The target is a tail protein, with this sequence: MIVTGDIYKIIFKEVQDFGIKAIYDSWNSIDAPLKDEAIVIITSTPIEPDTYWEKTFVYVSICVPDYLGKVNTVRLNELERLSALWIEDEIVCDFDGSWYMISKSSLGIERDNALKCSYVSIKLSFEILNVK

The starting design is an 89-residue minibinder: GEKERRKEIKKQFKAMWGYHKENHLKVVRLLETPAKGSKGDKKLRKELKKDLREFKKYLLKNAKDKGLLEEVRKANQKVADFVQYAIDQ

Predicted complex (target, then binder):
Amino acid sequence: MIVTGDIYKIIFKEVQDFGIKAIYDSWNSIDAPLKDEAIVIITSTPIEPDTYWEKTFVYVSICVPDYLGKVNTVRLNELERLSALWIEDEIVCDFDGSWYMISKSSLGIERDNALKCSYVSIKLSFEILNVK
Amino acid sequence: GEKERRKEIKKQFKAMWGYHKENHLKVVRLLETPAKGSKGDKKLRKELKKDLREFKKYLLKNAKDKGLLEEVRKANQKVADFVQYAIDQ
Repeated sequence: MIVTGDIYKIIFKEVQDFGIKAIYDSWNSIDAPLKDEAIVIITSTPIEPDTYWEKTFVYVSICVPDYLGKVNTVRLNELERLSALWIEDEIVCDFDGSWYMISKSSLGIERDNALKCSYVSIKLSFEILNVK
Repeated sequence: GEKERRKEIKKQFKAMWGYHKENHLKVVRLLETPAKGSKGDKKLRKELKKDLREFKKYLLKNAKDKGLLEEVRKANQKVADFVQYAIDQ
């Protein structure tokens, strides 16, 4: 059976492709201003009881701190290109007797003024065939 | 190794994913439709059960298919058991 914590573990493994070591499960874990590149993985929506097929979304934010008080456009463009190629084809695999499929739903650039960073915002569709 | 196993699992399961997804949506709809509901609810449940019994036959065929990896066979058997649970509700 796949639960919310397993979704985080699965995505944590997949984001290793970016080579960014600081990975968080909450925006609140990051002190302002952001000093080094970081990835934030936000899992959503509780799994409903009595349903064995589920779709949820996972938000992966690849954060780049400001450079000399300005948006680091060169690095952001590089990460956006990498993000466009990341999960270009679906990931399908088993987990604890259940199955999941990950696909990329949308991709864009966002700003966090409080953290003084900009980020590539990746919305993943996470489909689960959950078998108890 | 493990990389080759994941690649083969992906190949086998992706070939069946669409049919699994279509019928899992029918399982959800069956479970959401009251068994002691309206005449329309009873008709919908009957139609869904018919489709899901056909899906179960497919799942059991896969569960016995020696050309599929053990993990894929076991997953199809588990889905078949849950489909029957849904039919029985």

All structures here are predictions, and every effect on binding is judged from them, not measured.

## Design 1: W17E

W17, on the binder's first helix, rests against the target's Y100, M101, E127 and L129. Is W17E predicted to bind more strongly? No, it appears weaker, with no reliable placement on the target. A negative charge probably suits neither the hydrophobic side chains nor the acidic E127.

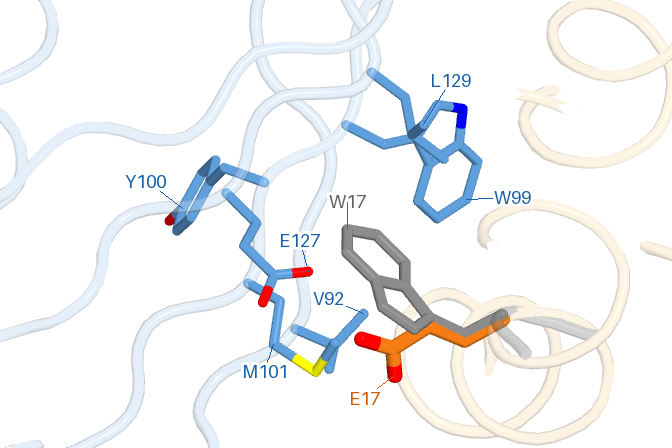
W17E near target residues M101, E127 and L129, with the old side chain gray, the new one orange and the target blue. Here and below, any dashes link polar atoms that lie close in one sampled model; the text counts only contacts that most of the models share.

## Design 2: L25A

The binder's L25, also on helix 1, only grazes the target's W53. Is L25A a good idea or a bad one? Neither, really: predicted binding holds steady. Alanine makes no lasting contact, so the leucine probably contributes little.

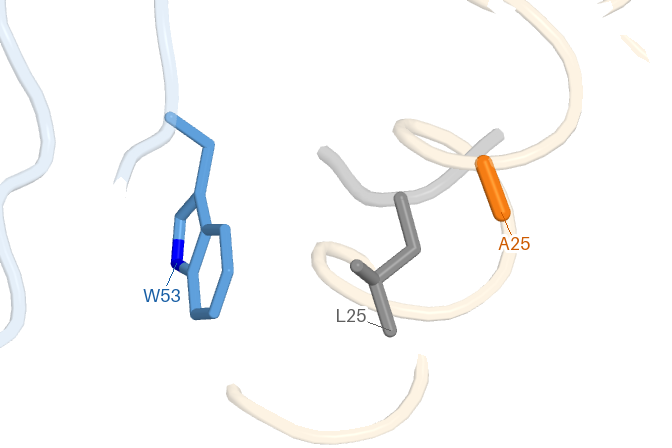
L25A beside the target's W53.

## Design 3: K21Q

Further back on that helix, K21 leans on the target's W53 and forms a salt bridge with its E127. With K21Q, would the binder hold on more firmly? No, about as firmly in the model. Glutamine just brushes both residues, suggesting that this salt bridge is dispensable.

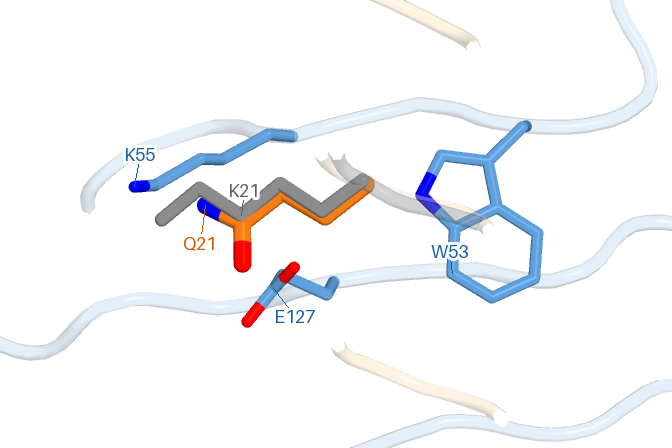
K21Q with target residues W53, K55 and E127.

## Design 4: R5G and F13W

On helix 1, R5 pairs with the target's D94, while F13 sits against its V92, W99 and L129. What verdict would you give R5G with F13W? Unfavourable: predicted binding goes down, and the pose becomes uncertain. Glycine removes a salt bridge and may loosen the helix, while tryptophan may crowd its site. Either could be responsible.

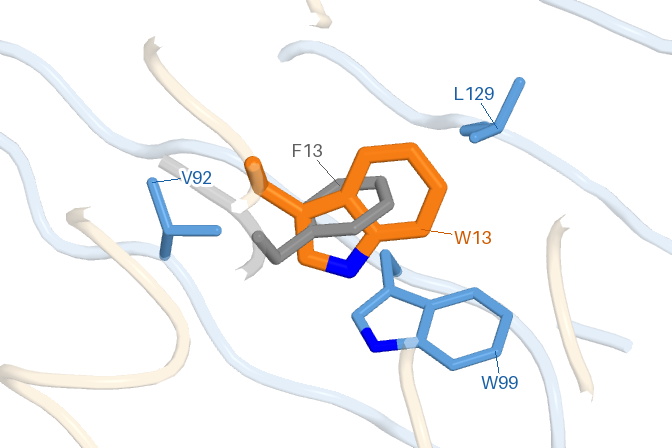
F13W among target residues V92, W99 and L129.

## Design 5: Y85F

Y85, on the binder's third helix, hardly reaches the target's D50. Does binding drop with Y85F? No, it is predicted to stay level. Phenylalanine finds no consistent partner, and the missing hydroxyl seems unimportant.

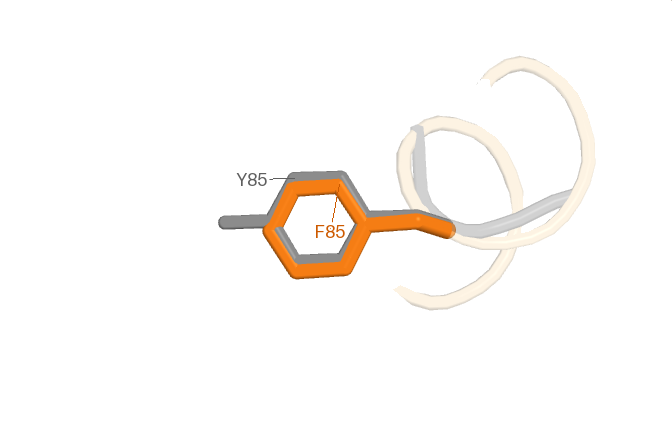
Y85F, with no target residue close enough to draw.

## Design 6: L25M and V28S

On helix 1, L25 and V28 lightly touch the target's W53 and T51, respectively. Is the variant with L25M and V28S predicted to bind more strongly? No, it appears comparable. M25 has no stable contact and S28 skims the target's Y52, so both positions look peripheral in this pose.

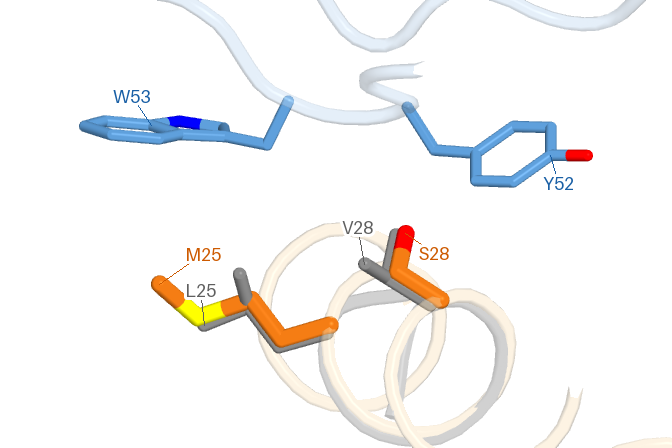
L25M and V28S near the target's Y52 and W53.

## Design 7: W17L

The binder's W17 still covers the target's Y100, M101, E127 and L129. Good idea or bad to try W17L? Neither, as predicted affinity stays about the same. Leucine keeps M101 and reaches the target's W53, so a smaller hydrophobic residue can apparently serve where glutamate cannot.

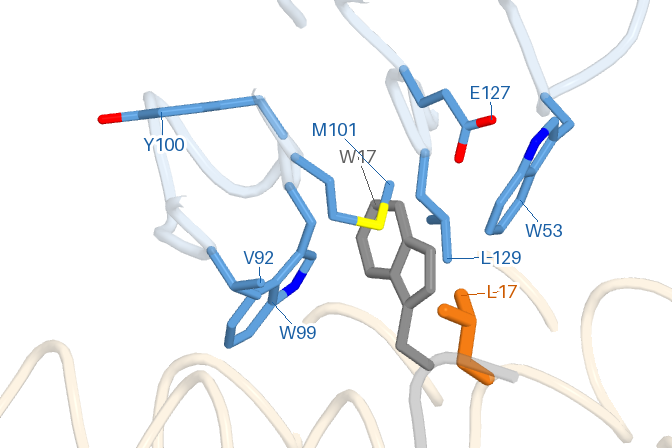
W17L with target residues including W53, M101 and L129.

## Design 8: R6W

R6, early in helix 1, forms a salt bridge with the target's E14, touches its C93 and lies near its like-charged K13. Would R6W give a firmer hold? No, a looser one is predicted, without a dependable pose. Losing the salt bridge and adding a bulky ring may outweigh any relief from repulsion.

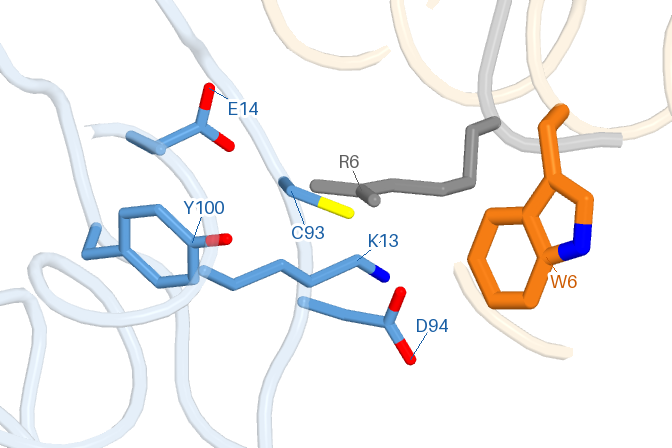
R6W near target residues K13, E14 and C93.

## Design 9: W17I

Consider again the binder's W17, against the target's Y100, M101, E127 and L129. What is your verdict on W17I? Favourable: predicted binding goes up. Isoleucine contacts W53 and M101, and the binder's I9, F13 and H24 gain the target's C93, W53 and T51, respectively. Leucine reaches the same two residues without a benefit, so isoleucine's shape may seat the helix better. This design becomes the parent sequence.

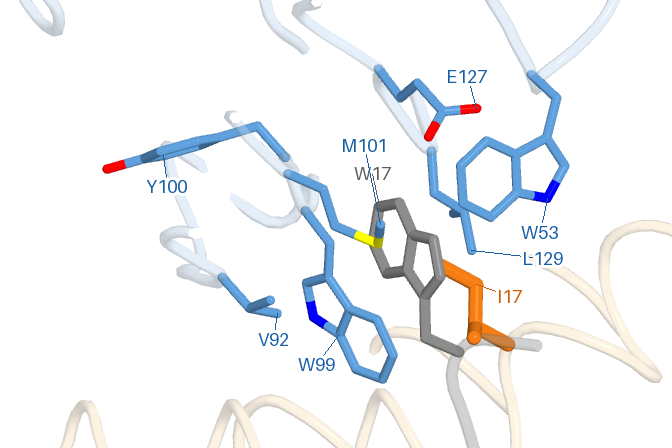
W17I with target residues including W53, M101 and L129.

## Design 10: V72F

V72, on helix 3, lies against the target's W99. Does V72F reduce binding? Yes, it is predicted to drop, and the binder's position becomes doubtful. There may be too little room for a ring here.

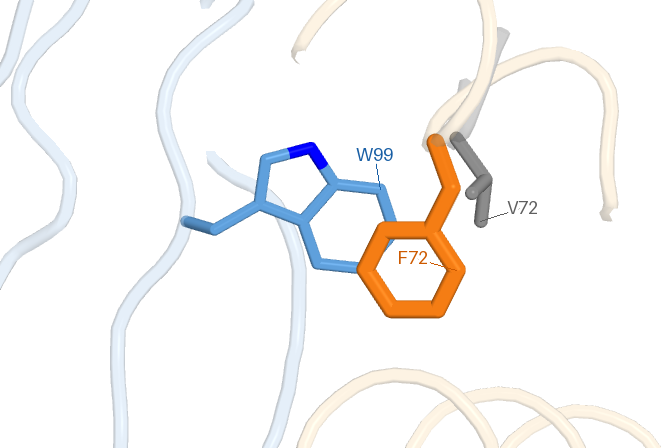
V72F next to the target's W99.

## Design 11: K14L and V79P

The binder's K14, on helix 1, forms a salt bridge with the target's E90 and touches V92. Its V79, on helix 3, meets the target's Y52 and L129. Are K14L and V79P together predicted to strengthen binding? No, it appears weaker, and no convincing pose emerges. Leucine gives up the charge pair and proline tends to break helices, but the two effects cannot be separated.

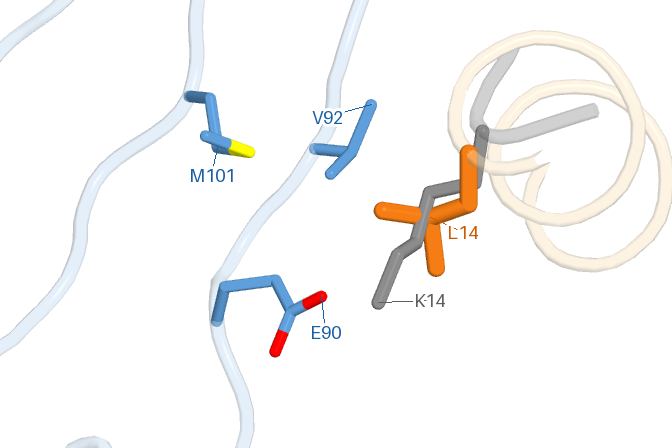
K14L near target residues E90, V92 and M101.

## Design 12: V79K

The binder's V79 remains against the target's Y52 and L129. Is V79K a good idea? Yes, predicted affinity rises sharply. The binder shifts, and K79 lies along the target's W99. The binder's K10 gains a salt bridge with the target's E14 and contacts with I91 and C93, while R5 loses its bridge to the target's D94. Lysine's long hydrocarbon stem can rest on an aromatic ring, though the benefit may come from the whole new arrangement. The parent sequence now carries W17I and V79K.

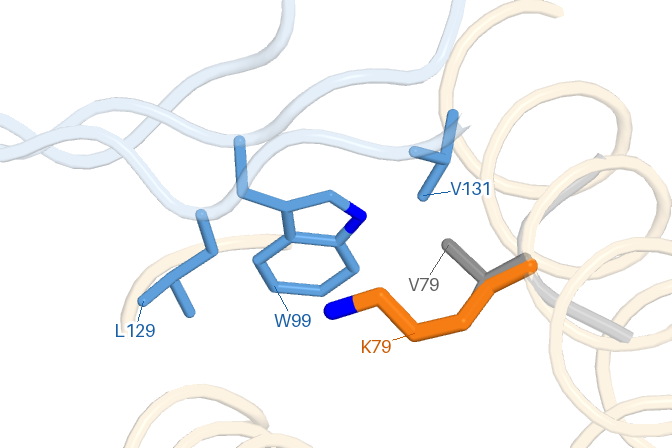
V79K with target residues W99, L129 and V131.

## Design 13: K10M and F13V

The binder's K10 now pairs with the target's E14 and touches I91 and C93, while F13 spans the target's V92, C93, D94 and W99. Would K10M with F13V hold on more firmly? No, far less firmly in the model. The pose moves again, M10 has no regular partner, and V13 keeps only W99. The lost charge, the lost ring or both could explain the fall.

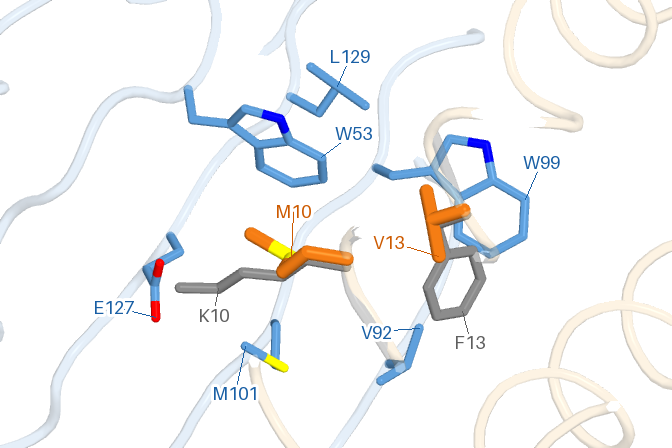
K10M and F13V, with target residues including V92, W99 and L129.

## Design 14: F13H and I17W

In the parent sequence, F13 contacts the target's V92, C93, D94 and W99, and I17 contacts its V92, W99 and M101. How would you rate F13H with I17W? Favourably: predicted binding goes up. Histidine keeps those contacts and adds hydrogen bonds to the side chain and backbone of D94. The restored tryptophan extends to the target's Y100, E127 and L129. The shifted pose may suit a polar ring beside a broad hydrophobic one, although neither substitution is isolated. Both join V79K in the parent sequence.

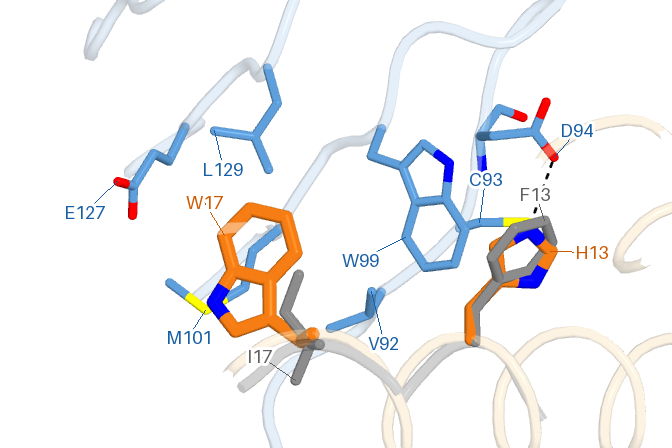
F13H and I17W with target residues including D94, W99 and L129.

## Design 15: H13K and T33I

The binder's H13 hydrogen-bonds to the target's D94 and touches V92, C93 and W99, whereas T33, in a binder loop, has no steady partner. Does binding drop with H13K and T33I? Yes, it is predicted to. Lysine trades the hydrogen bonds for a salt bridge to D94, and I33 stays clear of the target. Charge may be a poor replacement for histidine's fit, though T33I could also matter.

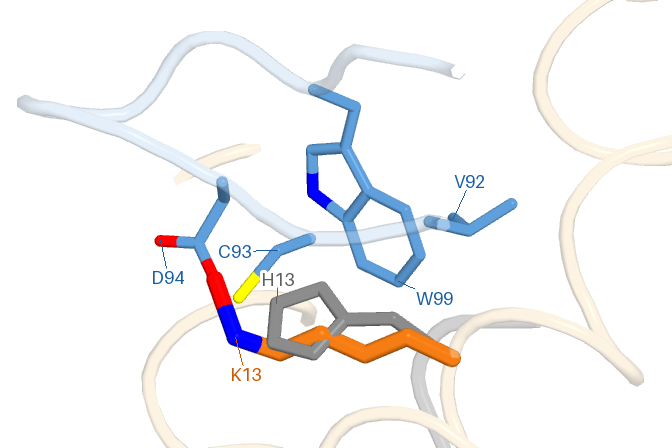
H13K among target residues V92, C93, D94 and W99.

## Design 16: H24Y

H24, on helix 1, hydrogen-bonds to the target's backbone at Y52 and N130 and touches L129. Is H24Y predicted to bind more strongly? No, it appears much weaker. Tyrosine contacts Y52, L129 and V131 but keeps only the N130 hydrogen bond. The compact histidine, with two ring nitrogens, probably bridges these backbone groups in a way tyrosine cannot.

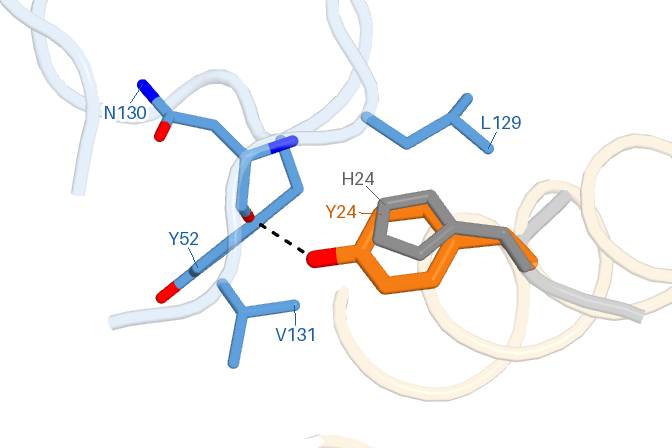
H24Y with target residues Y52, L129, N130 and V131.

## Design 17: N76K

N76, on helix 3, makes only glancing contact with the target's W99. Is N76K a good move or a bad one? Bad: predicted binding falls steeply. Lysine touches W99 just as faintly, and the binder's M16 loses that ring while a few contacts form elsewhere. These changes do not explain so large a drop.

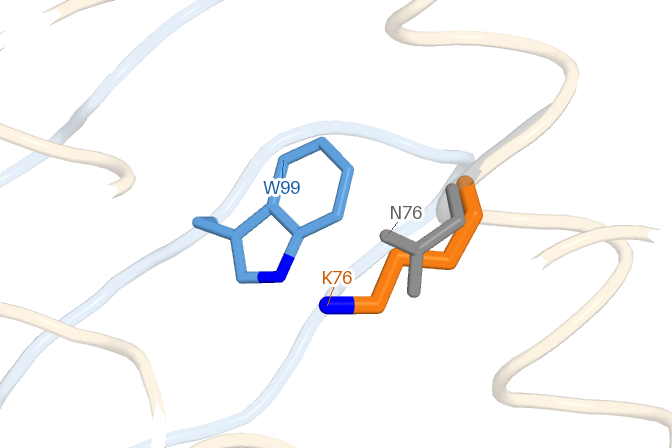
N76K beside the target's W99.

## Design 18: K78R

K78, on helix 3, forms a salt bridge with the target's D96 and rests on G97. Would K78R tighten the hold? No, the modelled binding is about as firm as before. Arginine keeps G97 and exchanges the bridge for contact with the target's V131 and a hydrogen bond to the K132 backbone, apparently an even trade. The parent sequence stays unchanged.

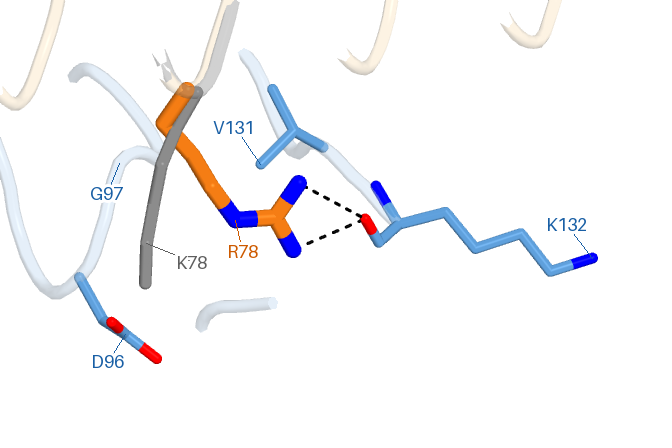
K78R with target residues D96, G97, V131 and K132.

## What the target asks of a binder

The best overall is design 14, which differs from the start only by F13H and V79K. It is predicted to bind far more strongly, with a confidently modelled interface. Its sequence is: GEKERRKEIKKQHKAMWGYHKENHLKVVRLLETPAKGSKGDKKLRKELKKDLREFKKYLLKNAKDKGLLEEVRKANQKKADFVQYAIDQ

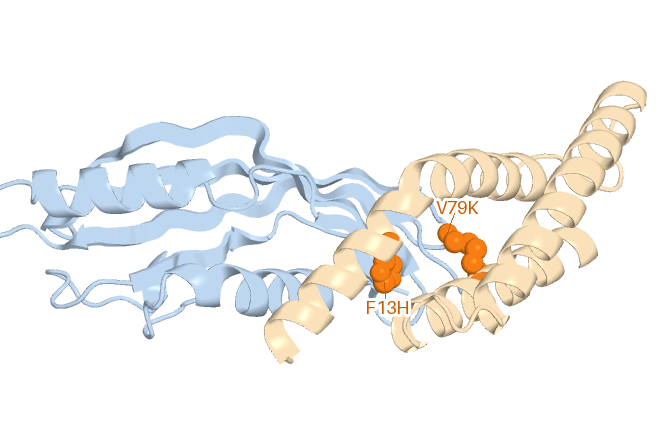
The final complex, with the target pale blue, the binder pale orange and the side chains changed from the start as orange spheres.

The predictions favor a binder whose first helix covers the target's V92, W99, M101 and L129. Binder position 17 needs a hydrophobic side chain, with isoleucine preferred in the starting background and tryptophan part of the best combination. Histidine suits position 24, bridging the target's Y52 and N130 backbones, and appears to suit position 13, bonding to D94. The binder's K10 and K14 meet the target's E14 and E90, although neither is tested alone. On helix 3, lysine at 79 gives the largest predicted gain, and in the best design it touches the target's V131.

Binder positions 21, 25, 28 and 85 tolerate the substitutions tried in the starting pose, and 78 accepts either lysine or arginine. The predictions argue against an acid at 17, bulky rings at 6, 24 or 72, and lysine at 76. Glycine or proline within the helices also deserves caution, though each appears only alongside another substitution.